Designing a nanobody against an anti-sigma factor antagonist

The target is an anti-sigma factor antagonist from unclassified Acidobacteriota, or possibly one domain of it.

Target sequence: MSLDIKSREERGVTVVVPRGRLTLDYGSRLHDEVKRVVEGGARRVLIDLSAVDYVDSHGLGQMVACQTTLRRHEGQLRFAGLNEKVHRLMEMTSIPRILQFDSDLPTGLSKLAGTA

Starting nanobody: QVQLVESGGGLVQAGGSLRLSCAVSGRTFDIFAAGWFRQAPGKEREFVATIVWFFGSTLYADSVKGRFTISRDTAKNMVFLQMNSLKIEDTALYYCAVLELMLNPSEGEVNGKDYWGQGTQVTVSS

In silico complex, binder last:
Amino acid sequence: MSLDIKSREERGVTVVVPRGRLTLDYGSRLHDEVKRVVEGGARRVLIDLSAVDYVDSHGLGQMVACQTTLRRHEGQLRFAGLNEKVHRLMEMTSIPRILQFDSDLPTGLSKLAGTA
Amino acid sequence: QVQLVESGGGLVQAGGSLRLSCAVSGRTFDIFAAGWFRQAPGKEREFVATIVWFFGSTLYADSVKGRFTISRDTAKNMVFLQMNSLKIEDTALYYCAVLELMLNPSEGEVNGKDYWGQGTQVTVSS
């Protein structure tokens, strides 16, 4: 098993839990699950990344696409439990242009560190 | 190596349109995002637009929102900027850029690298 995604409801928040690797090889499975829960009415979504071992550039793009989906439906998306490798990806890149994306990856890391 | 070549710049009257192109060559399967930046004489380089490579999410500077459209063709490794309703203040040298991300799972490393083109001049006259 190299990518498995499950969702649950907790106090009005839909928690999406990918497990394994968010890479090109597994396509848009995370984004597809987010679209599915939003179609079902979810508007407060937490993506729990604590069981994700690796994220490549496609996986990062998928996370941005998830944020776009929630914003189009006037919902909220947060990321929690980023592993050290994902955090380093964001810190090691000089992406002032990507940081101007309305992506929650940098914001999500900041909020997690701040216990928001 | 990743190489970028911009084209499509030129002289245009205010209110006119131009389409910039950027050819991306070399090994490119780790591209996270592509973008356009511009620099007017005596000013710092400023962000214009960016697009996430595989999923197509876009972001624009407020000064160009509604007038400029970034796009890409992942099959041809091309990045484009459609520039409509051009203003004199859009005059600048326009740069294409890509961000490549490289993962090394055996070392637990994540590396990012920016690649920049040489620029194409856009001059807007009244």

All structures and binding changes here are computed, not measured, and reflect how a structure prediction model rates each variant's interface.

The first design makes M102V in CDR3 (numbering runs sequentially along each chain), and the calculation favors it. The starting nanobody cannot be placed reliably on the target, whereas this variant can, with V102 against target D56. Valine's branched side chain suits an extended backbone and may help order the loop. This becomes the working design.

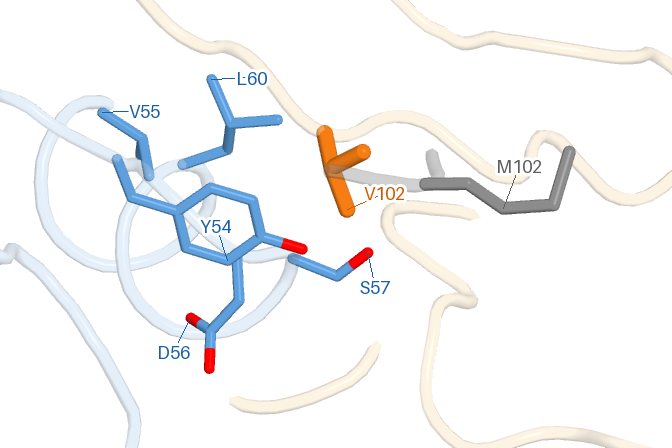
M102V near target Y54, V55 and D56, with the old binder laid onto the new pose, the old side chain gray, the new one orange and target residues blue. The close-ups each come from a single predicted structure, whose polar contacts are dashed; the text follows the consensus of the predictions, so the two can differ.

Adding F55V in CDR2 and P105V in CDR3 is predicted to stabilize the complex, and both carry forward. The pose shifts: binder F55 lay across target H58, G61, Q62 and A65, while the smaller valine meets V64 and A65. V105 keeps proline's contacts with target D53 and L82, adds V86, and hydrogen-bonds backbone to backbone with D53. Proline lacks an amide hydrogen, so its replacement plausibly permits this pairing, though neither mutation is tested alone.

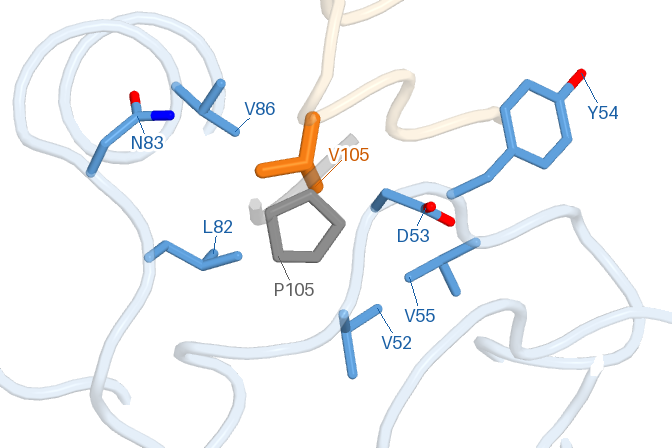
P105V beside target D53, L82 and V86.

V102A with N104Q is strongly disfavored, and the working design stays. Binder V102 rested on target Y54 and D56, and N104 on Y54, but the variant has no reliable placement. Alanine may cover too little of this surface, although glutamine could also be responsible.

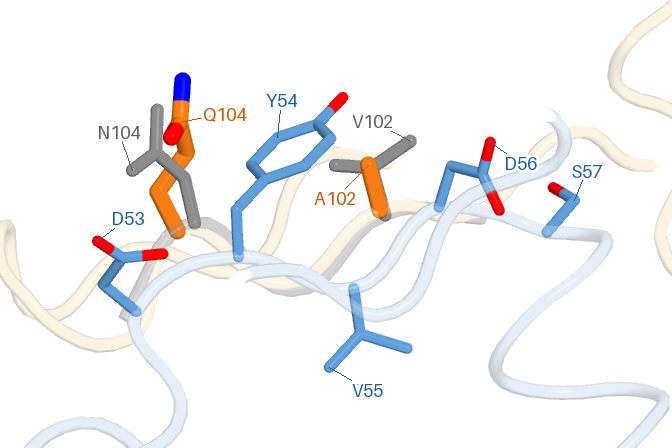
V102A and N104Q near target Y54 and D56.

G108W, in CDR3, is predicted to destabilize the complex severely and is dropped. The glycine only grazed target K85, V86 and L89, and with tryptophan the docking becomes uncertain. A broad, rigid ring may not fit here.

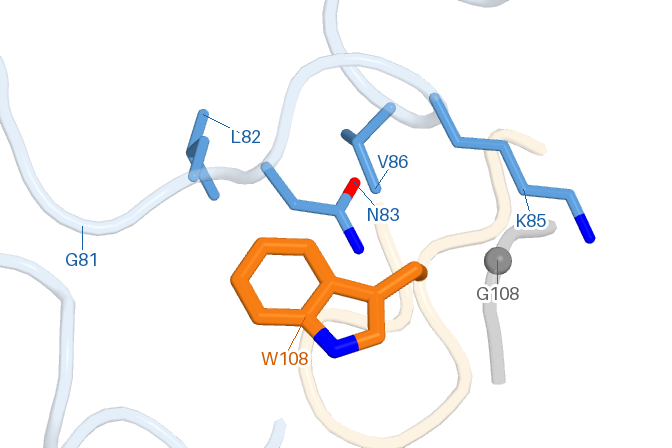
G108W near target N83, K85 and V86.

The calculation also strongly disfavors S106Y, which is discarded. Binder S106 sat against target D53 and paired with its backbone; the tyrosine variant finds no dependable pose. The large ring perhaps disturbs that close approach.

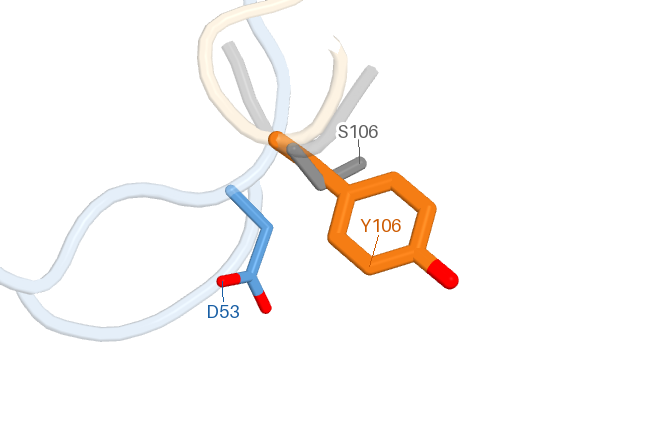
S106Y beside target D53.

Next come F32W in CDR1 and N104L in CDR3, predicted to destabilize the complex greatly. Binder F32 touched hydrophobic target L60 and I98, and N104 touched Y54, but the variant cannot be docked with confidence. Tryptophan might overfill the site, though the two effects cannot be separated. Neither is kept.

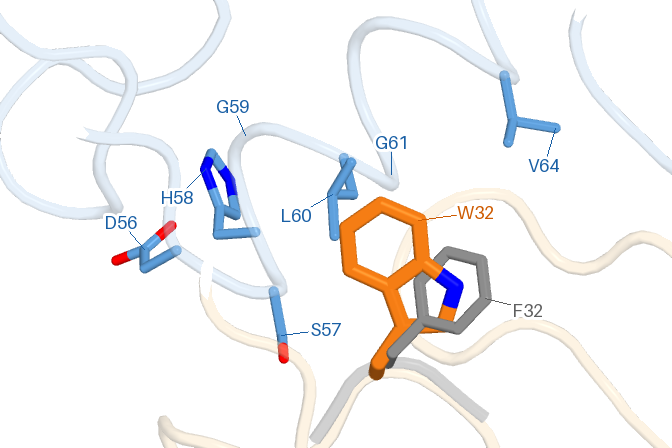
F32W laid onto the earlier design's pose, near target S57, L60 and V64.

F32L with V55I is disfavored, leaving the working design unchanged. Binder I55 meets target V64 and A65 just as valine did. L32, however, only brushes target S57, L60, G61 and I95, where phenylalanine sat firmly on L60 and I98. That looser fit is a plausible cause.

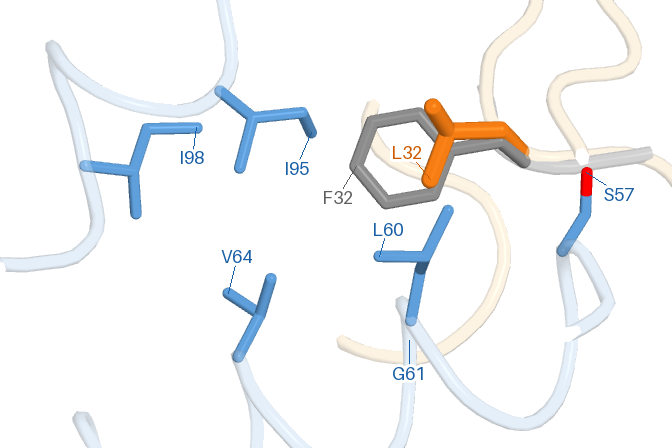
F32L among target L60, I95 and I98.

V105I and G108R together are predicted to stabilize the complex, and both join the working design. I105 keeps the backbone bond to target D53 and the contact with L82, trading V86 for target V52. R108 lies along target N83 and K85, which glycine had little means to do. Given the tryptophan result, a flexible side chain may suit position 108 better than a ring, but the gain belongs to the pair.

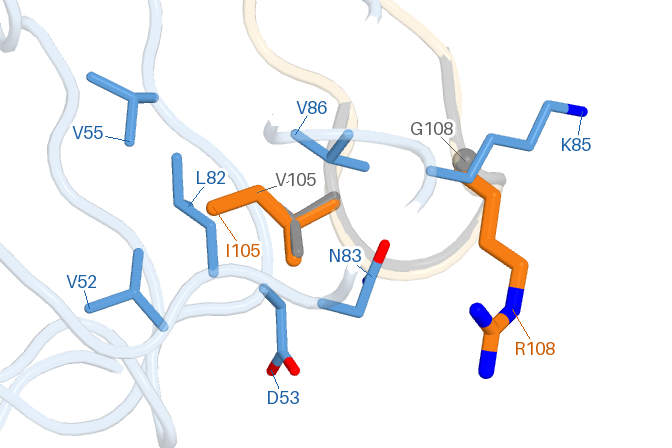
V105I and G108R near target V52, D53, L82, N83 and K85.

F32L, now on its own, is disfavored and set aside. In the working design, binder F32 spans target S57, L60, G61, V64 and I98, while leucine reaches only L60 and I95. This suggests that the flat ring covers the patch better than a smaller aliphatic group.

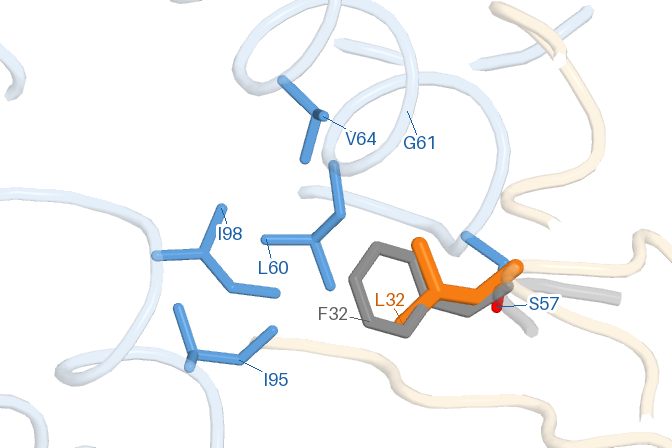
F32L with target L60, V64, I95 and I98.

For I105A with E109F, the prediction is a sharp destabilization, and neither is retained. Binder I105 engaged target V52, D53 and L82, while E109 skimmed V86 and L89; the variant has no trustworthy pose. Losing hydrophobic bulk at 105 or replacing a charge with a ring at 109 could each explain this.

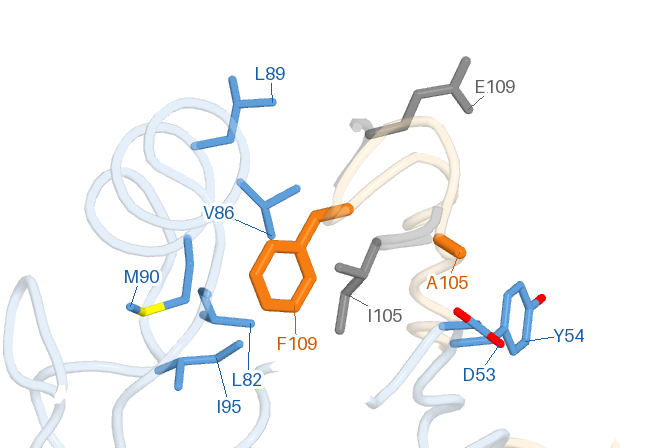
I105A and E109F laid onto the earlier design's pose, near target D53, L82, V86 and L89.

S57N in the binder's CDR2 leaves predicted stability essentially unchanged, so serine stays. Serine was at the fringe of target V64 and T68, whereas asparagine rests on V64 and hydrogen-bonds to T68. Binder F32 meanwhile loses target G61. An exposed hydrogen bond competes with water and may add little.

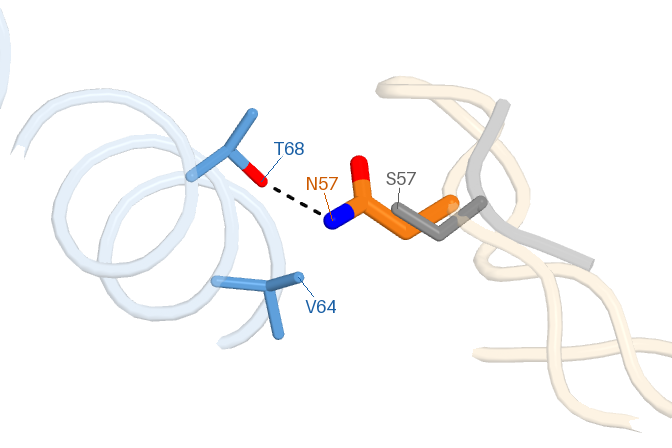
Binder S57N beside target V64 and T68.

I31F in CDR1 with L103Y in CDR3 is heavily disfavored and goes no further. Binder I31 hardly reached target S57, but L103 paired with the backbone of target V55 and touched both it and L60. The variant loses a reliable pose. The more embedded position, 103, is the likelier source of trouble, though it is not isolated.

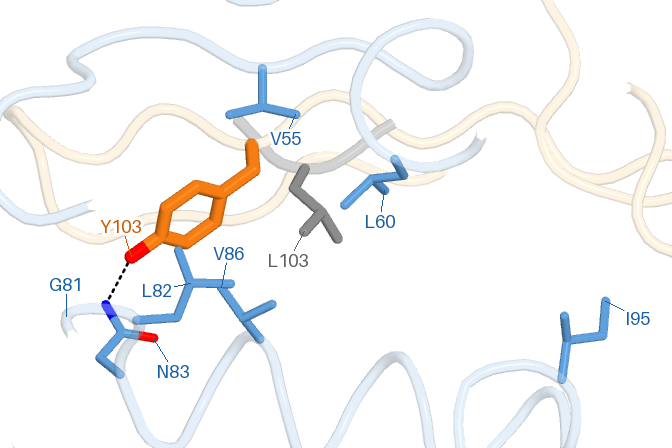
L103Y among target V55, L60, L82 and V86.

Binder mutations V55Y and V110L are predicted to destabilize the complex substantially and are not adopted. Y55 hydrogen-bonds to target H58 and gives up V64 for much the same surface that F55 once occupied. In CDR3, L110 keeps target L89 but swaps V86 for M90. Binder L101 loses target T93, and L103 trades L60 for V86, so the larger side chains may displace the loop.

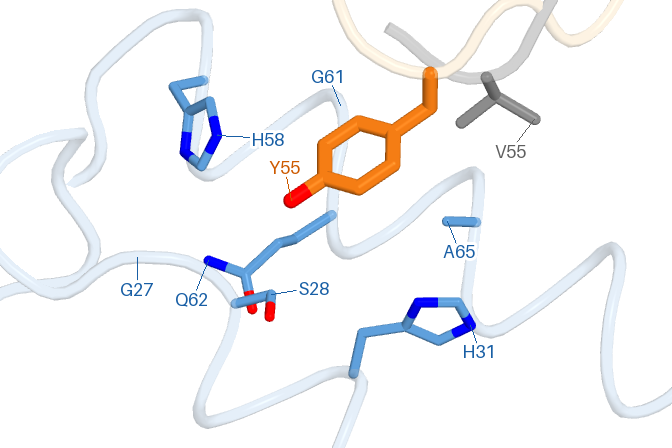
Binder V55Y near target H58, G61, Q62 and A65.

The calculation favors A33L in CDR1, and it enters the working design. Alanine made no consistent target contact, while leucine reaches target I98. The added hydrophobic contact apparently outweighs binder F32's loss of target G61.

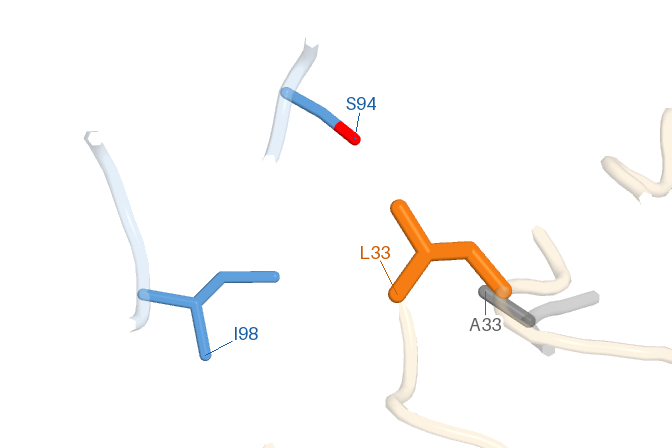
A33L beside target S94 and I98.

F54Q in CDR2 with N104V makes no appreciable difference to the prediction, and the working design stands. Binder Q54 meets target H58 and G61 as phenylalanine did, and V104 stays on target Y54. Both positions seem tolerant, unless opposing effects cancel.

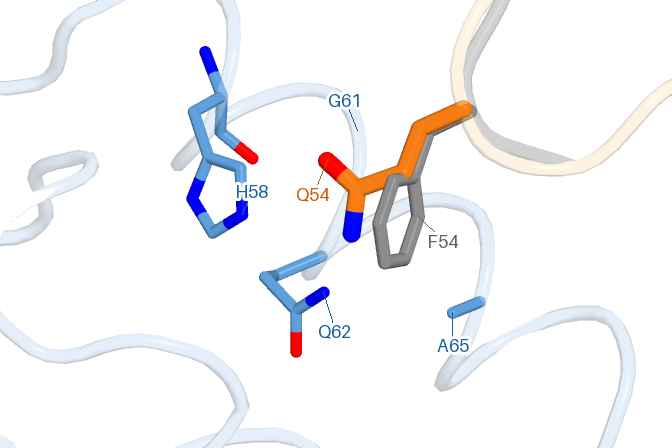
F54Q near target H58, G61 and Q62.

G112L in CDR3 is predicted to destabilize the complex, so glycine remains. Glycine had no consistent contact, and leucine makes only a glancing one with target T93. The contacts do not explain the result; the loop may need glycine's flexibility.

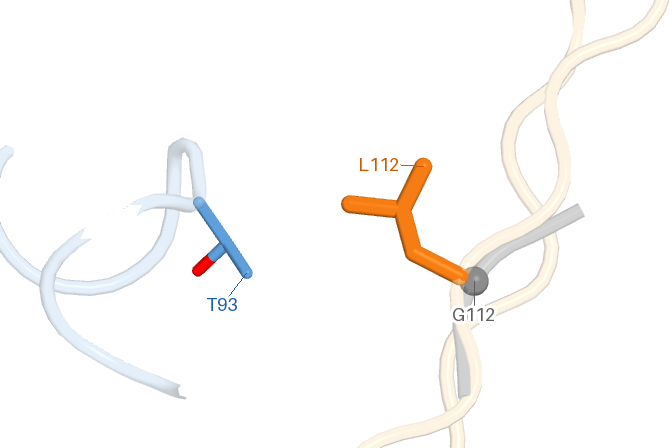
G112L near target T93.

F54L with N104F is favored and carried forward. Binder L54 adds target Q62 to H58 and G61, and F104 offers target Y54 an aromatic partner in place of an amide. Nearby, binder S106 now hydrogen-bonds to target D53, R108 rests against N83, and E109 forms a salt bridge with K85. CDR3 may be better seated, though either mutation could be responsible.

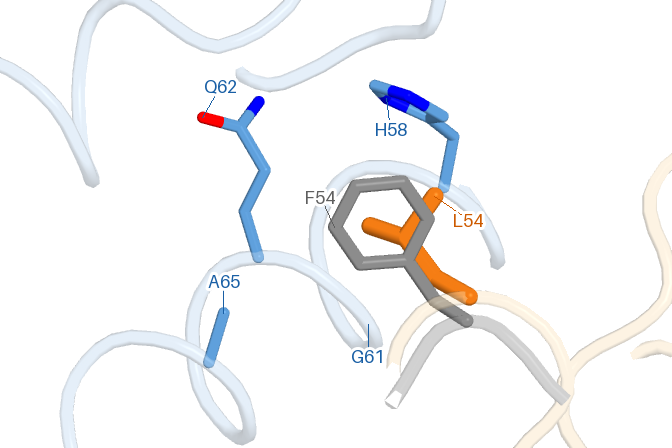
F54L near target H58, G61 and Q62.

This last design is the best overall, with a confidently modelled interface and a predicted stability far above the start. It carries A33L, F54L, F55V, M102V, N104F, P105I and G108R.

Final nanobody: QVQLVESGGGLVQAGGSLRLSCAVSGRTFDIFLAGWFRQAPGKEREFVATIVWLVGSTLYADSVKGRFTISRDTAKNMVFLQMNSLKIEDTALYYCAVLELVLFISEREVNGKDYWGQGTQVTVSS

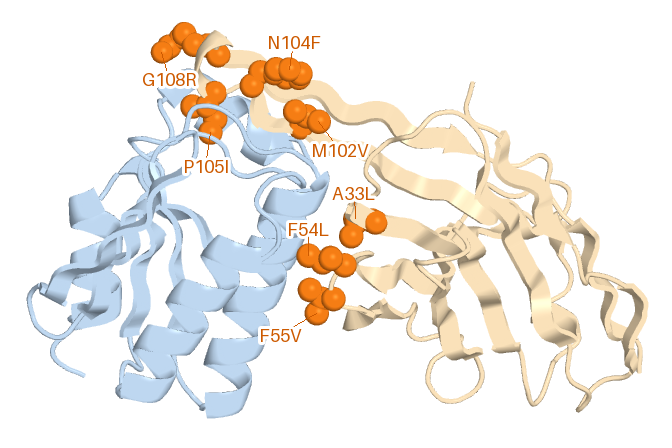
The final complex, with the target pale blue, the binder pale orange and side chains that differ from the start as orange spheres.

The predictions favor a CDR3 that runs along target residues 53 to 57, with backbone hydrogen bonds from binder L101 to S57, L103 to V55, and I105 and S106 to D53. Its preferred side chains are largely hydrophobic: leucine at 101 and 103, valine at 102, phenylalanine at 104 against target Y54, and isoleucine at 105 against target V52 and L82. Further along, serine at 106, arginine at 108 and glutamate at 109 suit polar target D53, N83 and K85, while binder V110 covers L89.

On the target's helical surface, the calculation favors binder F32 over L60, V64 and I98, with L33 also on I98. Moderate aliphatic groups at binder 54 and 55 fit against target H58 to A65. Binder D30 remains near the like-charged target D56, an untested possible liability.

The clearest things to avoid, according to the predictions, are leucine at 32 or 112, tyrosine at 106 and tryptophan at 108. Alanine at 102 or 105, leucine at 110, and new or larger rings at 31, 32, 55, 103 or 109 are also suspect, but appear only in disfavored pairs.